# Nanobody variants against an OmpR family regulator

The target was a DNA-binding response regulator of the OmpR family from the Rhizobium/Agrobacterium group, possibly a single domain of it.

Target sequence: MRYQRSRVLKLPLAPTIVAIAKDSALLRSLAFALEAHGYLVKPFRSWKSAKDSTRGAFCVVLDDNLPAADKVAWLADREPGVGTVLLSEDDLELAGRDPGVIVLNKPLAGPDVVTALAILKARAT

Starting nanobody (VHH): EVQLVESGGGLVQAGGSLRLSCVASGITGGLNFVAWYRQPPGNERDWVATIYGGRLFYADSVKGRFTVSRDNAKNTLYLQMNSLEPEDTATYYCWDKDRNIWGQGTLVTVSS

Co-folded model of the target and the binder:
């Protein structure tokens, strides 16, 4: 199927969030909340499985409760220009040193992730 | 030309300690994202430890026994290895992610 290049009205595309966590209940909660706010959520249980899906994504939501090897791989291979909301039990590891990362402390208040995504969107402009 | 040179490997008894060094030469801007890997005989290269900025990461198999550190004034990455086990026998390599260069390796043999 050919890519269409005619002059048509631009259809709005839901921005894609790649969500990464070992905890399936957390992934389901993120998907429910973010899809209610107009995001398309692609859930994954590891960085390795998510890596190729981050190209073209609006943002990554990463649970810090991943193995250290996964987090190191994420730091090494993350897609340039794609921001990350990091969900952490303890917050100071990345804060203030990486402008592409916003750290949110658990337990999360209801709108926290949506607010962080809005901040990352504003920084991208 | 940028080079990484590891040293400090050798033969040590189980329970012993070694300190590996990785000296970076020909660099500007320091070491920011650097790591130790190891390759056991007949096996693939495995991740050991990483420094990214001021944060330290360890493989589960070495956590609590190994300590990675960096001396920016000397452009040197260190690996302090304590409570060594025969399974730690490997050639140890340092890696600079930002420059995508590897050292030549230093052999560590842990005897039982």
């Amino acid at each position: 199927m050919r890519y269409q290049r005619s002059r048509v009205l631009k259809l709005p595309l839901a921005p894609t969030i790649v969500a990464i966590a070992k905890d399936s209940a957390l992934l389901r909660s993120l998907a429910f909340a973010l899809e209610a706010h107009g995001y398309l959520v692609k859930p994954f249980r590891s960085w390795k499985s998510a890596k190729d899906s981050t190209r073209g994504a609006f943002c990554v939501v990463l649970d810090d409760n991943l193995p250290a090897a996964d987090k190191v791989a994420w730091l090494a291979d993350r897609e340039p220009g794609v921001g990350t909301v990091l969900l952490s039990e303890d917050d100071l590891e990345l804060a203030g040193r990486d402008p592409g990362v916003i750290v949110l402390n658990k337990p999360l208040a209801g709108p926290d992730v949506v607010t962080a995504l809005a901040i990352l969107k504003a920084r991208a402009t | 030309e940028v080079q990484l040179v590891e040293s400090g490997g050798g033969l040590v008894q189980a329970g012993g300690s070694l300190r590996l060094s990785c000296v970076a030469s020909g660099i500007t801007g320091g070491l920011n994202f650097v790591a130790w890997y190891r390759q056991p005989p007949g096996n693939e290269r495995d991740w050991v430890a990483t420094i990214y900025g001021g944060r330290l990461f360890y493989a589960d198999s070495v956590k609590g026994r190994f300590t990675v550190s960096r001396d920016n004034a000397k452009n040197t990455l260190y690996l302090q290895m304590n409570s060594l086990e025969p399974e730690d026998t490997a050639t140890y390599y340092c890696w600079d992610k930002d420059r995508n260069i590897w050292g030549q390796g230093t052999l560590v043999t842990v005897s039982s």

The starting nanobody lay against a target helix. Its framework Trp47 contacted target Ala68, Ala69 and Val72, while CDR2 covered Lys71, Val72 and Leu75. Phe33 of CDR1 met target Leu75 and Ala76, and Lys97 of CDR3 also reached Ala76.

All structures, and all judgments of whether binding rose, fell or held, were computed rather than measured. Each variant was compared with its parent, the best design up to that point. Mutations are always in the nanobody, and numbering is sequential along each chain.

## CDR2 and the target helix

Tyr52Trp+Phe57Tyr was predicted to improve binding and became the parent. Tyr52 had contacted only target Leu75, whereas Trp52 also reached Trp74, Leu86, Leu94, Asp98 and Val101, with a hydrogen bond to Asp98. Tyr57 added target Ala68, while nanobody Thr50 eased away from Val72. The larger indole plausibly filled a mostly hydrophobic pocket, although the mutations were not separated here.

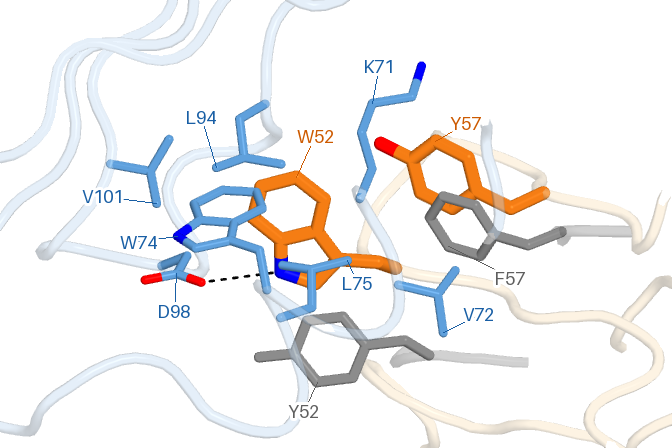
Tyr52Trp+Phe57Tyr near target Trp74, Leu75, Leu94 and Asp98, with old side chains in gray, new ones in orange and target residues in blue. Dashes in these pictures mark polar contacts in a single prediction; the text goes by what most predictions agree on, which may be fewer bonds.

Tyr57Arg was far inferior by the score, and no reliable complex was obtained. The tyrosine ring had rested on target Ala68, Lys71, Val72 and Leu75. A flexible, positively charged side chain probably suited neither this largely nonpolar surface nor the nearby lysine.

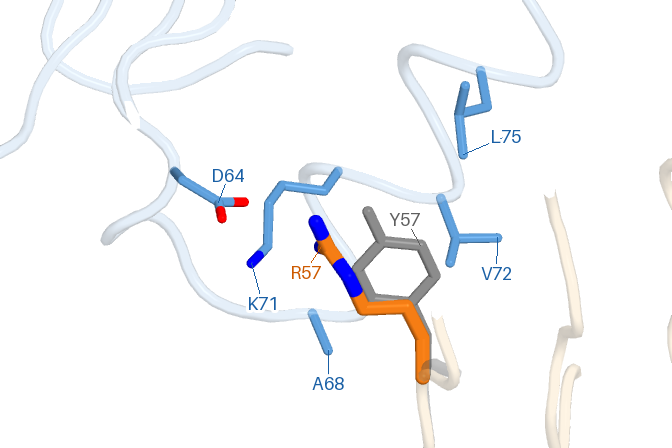
Tyr57Arg overlaid on the parent's pose, beside target Ala68, Lys71, Val72 and Leu75.

With Gly29Leu+Thr50Arg, computed binding fell sharply and the binding mode became uncertain. The backbone of Gly29 had hydrogen-bonded to target Arg97, and Thr50 had grazed Val72. Leucine may have constrained CDR1, or arginine may have crowded the helix; either could account for the loss.

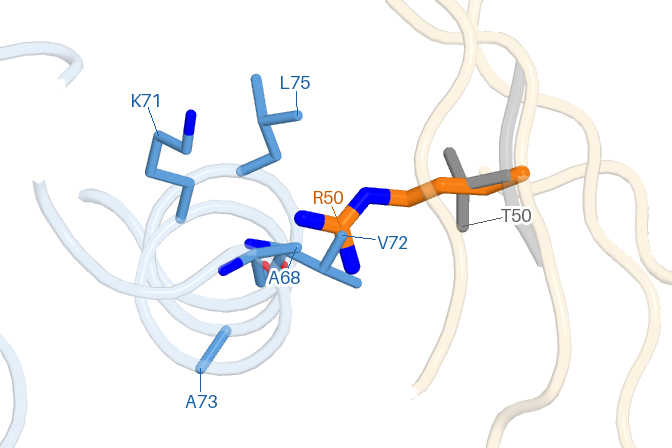
Thr50Arg overlaid on the parent's pose, near target Lys71, Val72 and Leu75.

## The acidic patch and the adjoining loop

Arg55Glu was predicted to impair binding severely, leaving no dependable pose. Arg55 had formed salt bridges with target Asp64 and Asp90 and a hydrogen bond to the Leu92 backbone. Reversing its charge presumably turned attraction to this acidic patch into repulsion.

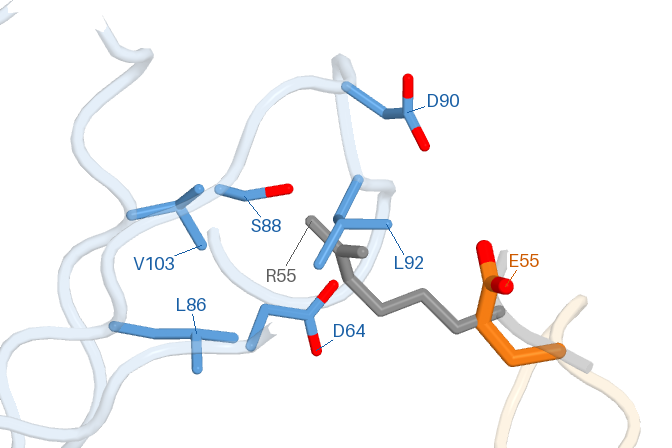
Arg55Glu with target Asp64, Asp90 and Leu92.

Gly53Phe raised computed binding and was carried forward. Glycine had made no consistent contact, but the new ring lay against target Leu94, Arg97 and Asp98. This added surface apparently outweighed the loss of the contact between Tyr57 and target Leu75, and the approach of Arg55 to the similarly charged target Lys71.

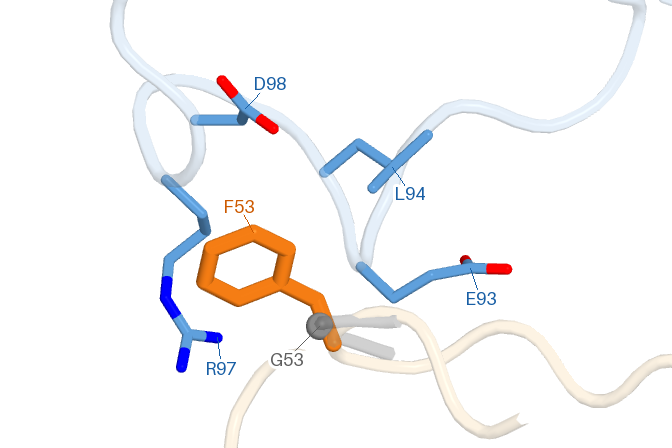
Gly53Phe with target Glu93, Leu94, Arg97 and Asp98.

## The helix face around Val72 and Leu75

Phe33Val+Thr50Val was superior by the score and replaced the parent. Val33 kept the contact with target Leu75, and Val50 settled onto Val72, which threonine had only brushed. Exchanging a hydroxyl for a methyl group should suit that nonpolar neighbor, though either mutation may have contributed.

Elsewhere, nanobody Gly54 gained a backbone-to-backbone hydrogen bond with target Glu93, and nanobody Lys97 bonded to the Ala76 backbone. Trp52 stopped packing against Asp98 and Val101 but kept its hydrogen bond.

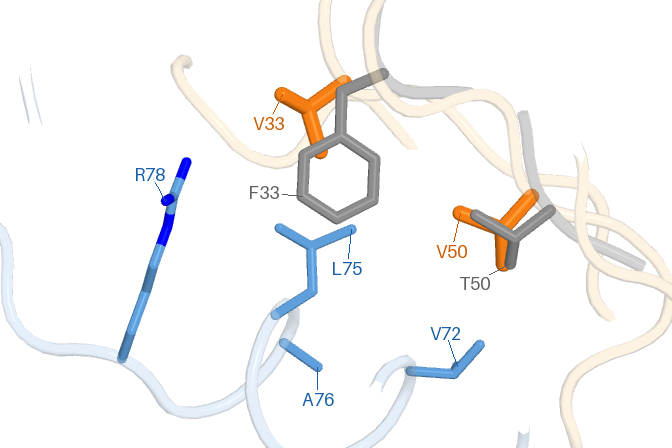
Phe33Val+Thr50Val with target Val72, Leu75 and Ala76.

Computed binding dropped steeply for Trp52Asn+Tyr57Ile, which could not be placed with confidence. The pair removed both the indole among target Trp74, Leu75, Leu86 and Leu94 and the ring on the helix. Small, polar asparagine was unlikely to fill the pocket, but its effect could not be distinguished from that of isoleucine.

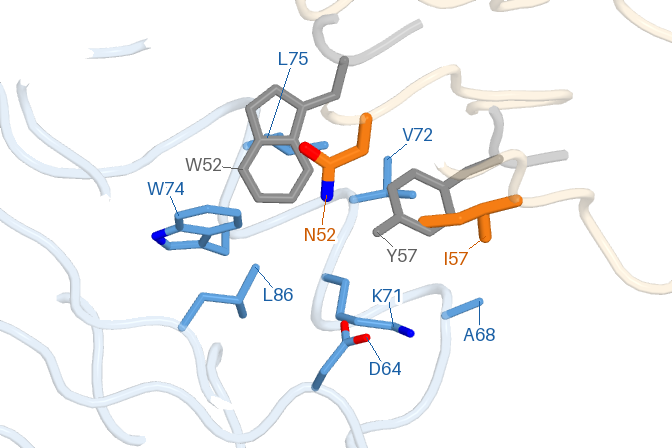
Trp52Asn+Tyr57Ile with target Lys71, Val72, Trp74, Leu75 and Leu86.

## The loop around Leu94 and Arg97

Phe53Val+Tyr57Arg scored far below the parent and gave no trustworthy complex. It removed the rings facing the target loop and helix. Because Tyr57Arg alone had been similarly damaging in an earlier parent, the result said little about valine at position 53.

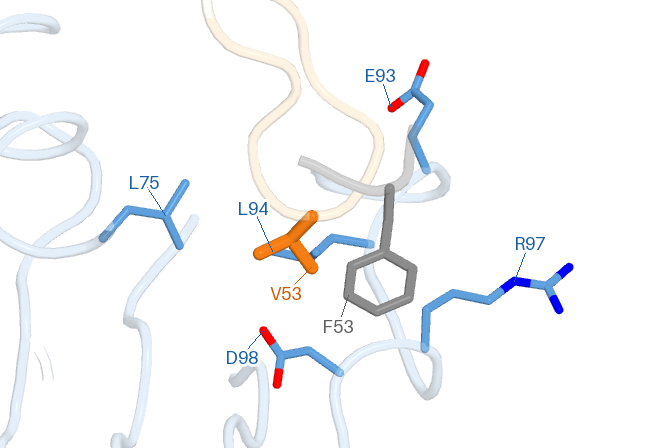
Phe53Val overlaid on the parent's pose, beside target Leu94, Arg97 and Asp98.

Phe53Lys was predicted to impair binding. Lysine contacted target Gly96 and hydrogen-bonded to its backbone, but gave up the ring's packing on Leu94, Arg97 and Asp98. The hydrogen bonds from nanobody Gly54 and Lys97 also disappeared. A new bond from Asn32 to target Asp98 and restored Trp52 contacts evidently did not compensate.

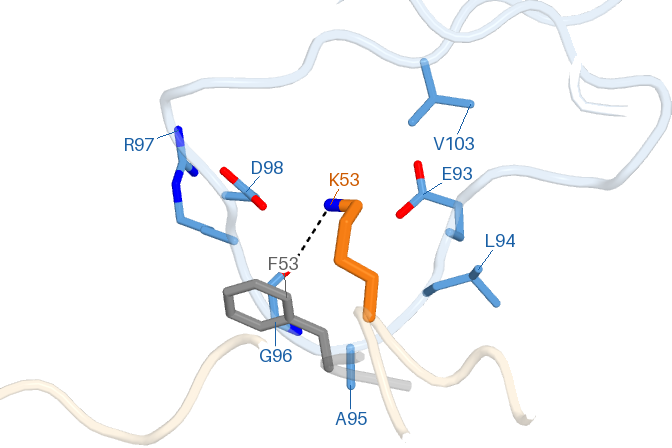
Phe53Lys with target Leu94, Gly96, Arg97 and Asp98.

For Phe53Pro, computed binding went down. Proline retained only target Arg97, and the Gly54 and Lys97 hydrogen bonds were again lost, although Trp52 regained Val101 and Arg55 paired with Asp90. The results at position 53 suggested that this loop favored a broad, flat side chain.

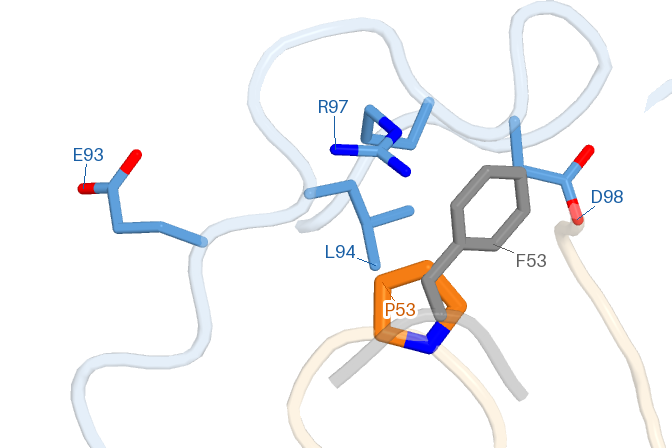
Phe53Pro with target Leu94, Arg97 and Asp98.

Trp52Val+Phe53Gly was markedly inferior by the score. Val52 reached only target Leu94, Gly53 scarcely met Glu93, and the nanobody shifted on the target. New interactions, including a bond from the Gly29 backbone to target Arg97, seemed a poor substitute for the adjacent aromatic rings.

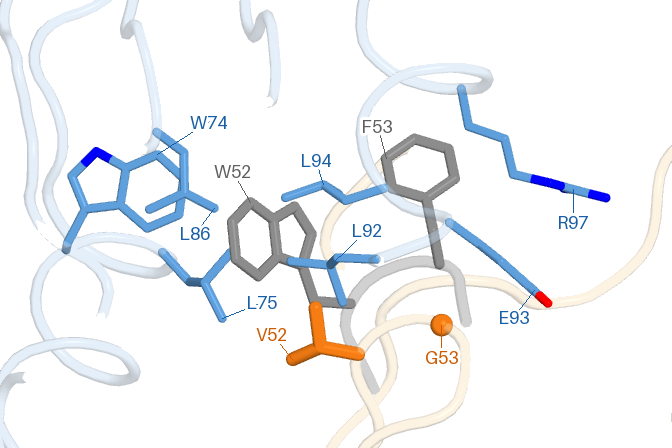
Trp52Val+Phe53Gly with target Trp74, Leu75, Leu86, Glu93 and Leu94.

Val33Ile+Phe53Arg lowered computed binding. Ile33 still contacted target Leu75, but Arg53 only skimmed the surface from Leu94 to Val103. Trp52 lost target Leu94 and Gly54 lost its hydrogen bond, while Asn32 gained one to Asp98. Loss of the Phe53 ring was the likelier cause, though a contribution from isoleucine was not excluded.

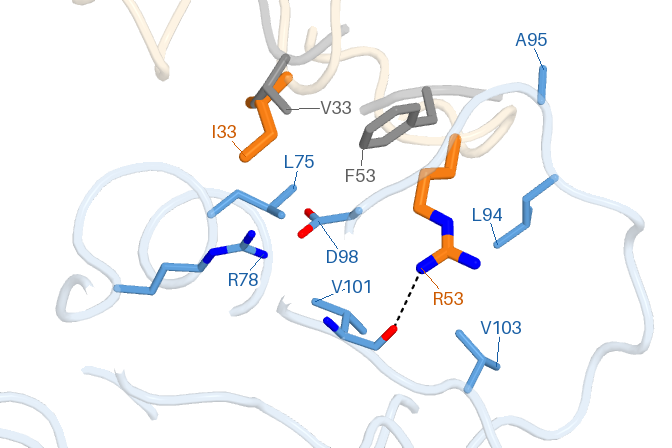
Val33Ile+Phe53Arg with target Leu75, Leu94, Asp98 and Val101.

## CDR2 from the pocket to the helix edge

A large fall in computed binding followed Trp52Val+Tyr57Phe, and no credible pose emerged. Valine could offer neither the bulk of tryptophan nor its hydrogen bond to target Asp98. Position 57 kept a ring, so position 52 was the more probable source of the loss.

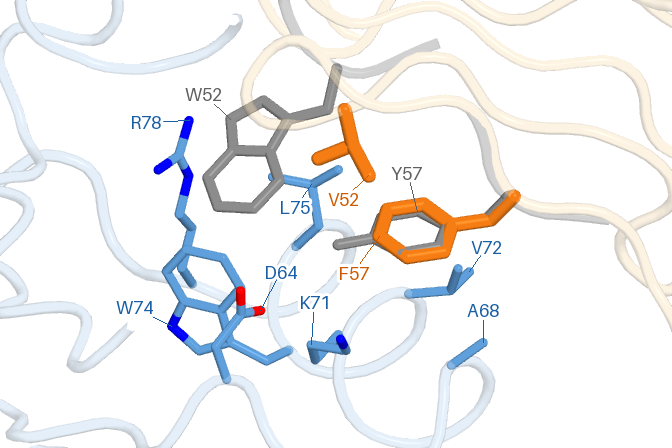
Trp52Val+Tyr57Phe overlaid on the parent's pose, near target Lys71, Val72, Trp74 and Leu75.

Arg55Tyr+Tyr57Val was predicted to impair binding greatly. Tyr55 rested on target Leu92 in place of arginine's salt bridges, which in this parent were with Asp64 and Asp91. Val57 held Val72 but lost Ala68 and Lys71, and both Trp52 and Phe53 separated from target Leu94. Lost charge pairing and reduced helix coverage may both have mattered.

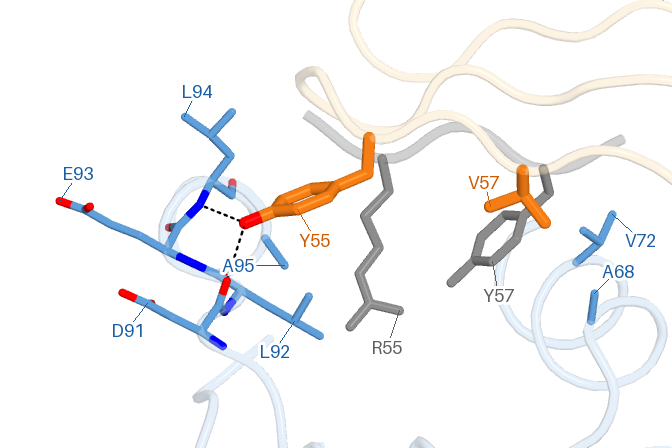
Arg55Tyr+Tyr57Val with target Ala68, Val72, Asp91, Leu92 and Leu94.

Tyr57Phe left computed binding essentially unchanged, and the parent was retained. Phenylalanine covered the same target residues, Ala68, Lys71 and Val72, implying that the ring mattered more than its hydroxyl. The Gly54 hydrogen bond vanished at no evident cost. In hindsight, this pointed to Trp52 as the main contributor in Tyr52Trp+Phe57Tyr.

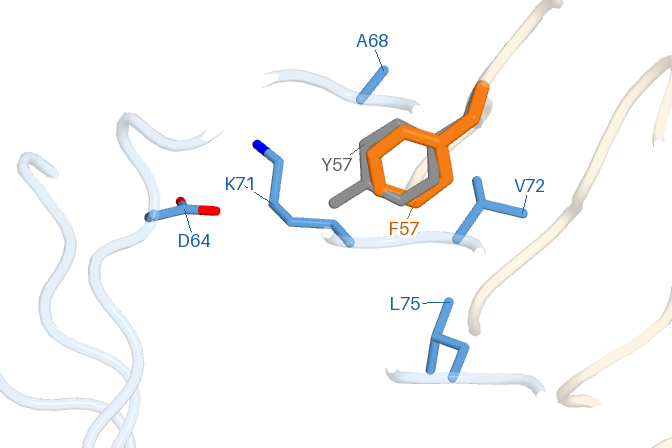
Tyr57Phe with target Ala68, Lys71 and Val72.

Phe53Tyr+Arg55Phe was inferior by the score. Tyr53 preserved the contacts with target Leu94, Arg97 and Asp98, whereas Phe55 exchanged the salt bridges for packing on Leu94. Tyr57 also lost target Ala68, and Gly54 its hydrogen bond. The missing positive charge was the most plausible explanation, consistent with the other variants at position 55.

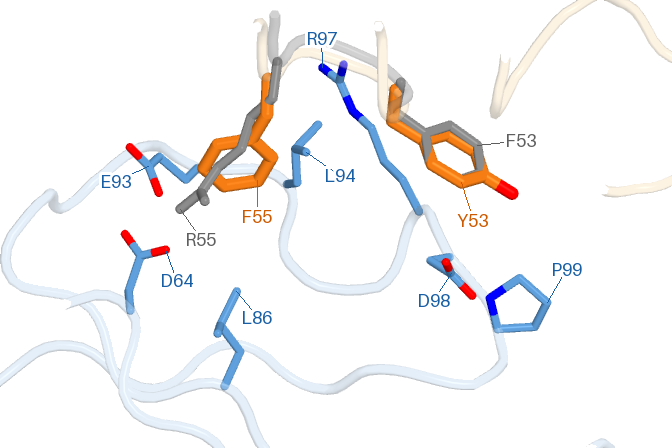
Phe53Tyr+Arg55Phe with target Asp64, Leu94, Arg97 and Asp98.

Val50Thr+Tyr57Phe reduced computed binding. Thr50 still contacted target Val72, while Phe57 lost Lys71 and the Gly54 bond was absent. Since Tyr57Phe alone had been neutral, the decline implicated threonine, perhaps because its hydroxyl was poorly accommodated beside Val72.

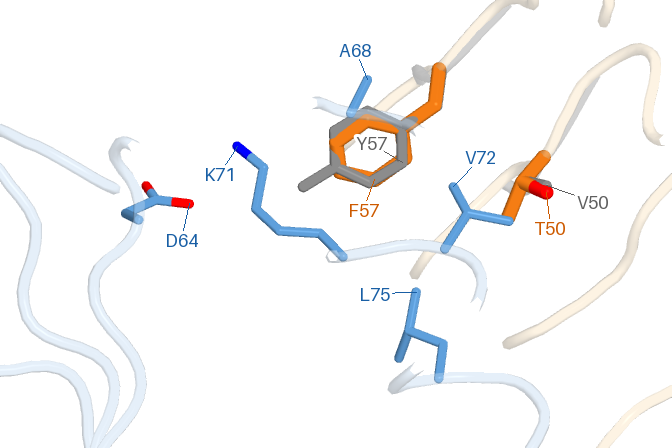
Val50Thr+Tyr57Phe with target Ala68, Lys71 and Val72.

## The assembled interface

The best design carried Phe33Val+Thr50Val+Tyr52Trp+Gly53Phe+Phe57Tyr. It was far superior to the starting nanobody by the score, and its interface was predicted with confidence.

Final nanobody: EVQLVESGGGLVQAGGSLRLSCVASGITGGLNVVAWYRQPPGNERDWVAVIWFGRLYYADSVKGRFTVSRDNAKNTLYLQMNSLEPEDTATYYCWDKDRNIWGQGTLVTVSS

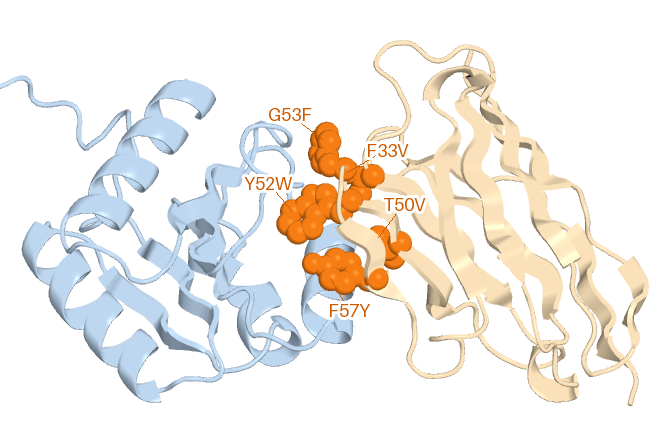
The whole final complex, with the target in pale blue, the nanobody in pale orange and side chains that differ from the start as orange spheres.

The predictions favored an interface carried mainly by CDR2. They called for tryptophan at position 52, filling the pocket of target Trp74, Leu75, Leu86 and Leu94 and bonding to Asp98. Phenylalanine was preferred at 53, against Leu94, Arg97 and Asp98, and arginine at 55, facing Asp64 and Asp91. On the helix, they favored tyrosine or phenylalanine at 57 and small, nonpolar valine at 50. Val33 fitted against Leu75 but was never assessed alone, and the supporting contacts from Trp47, Trp95 and Lys97 were not varied.

The changes to avoid, by the same predictions, were smaller side chains at 52, nonaromatic ones at 53 or 57, loss or reversal of the charge at 55, and probably polar or charged residues at 50. Additional hydrogen bonds elsewhere did not make up for lost aromatic packing in the models.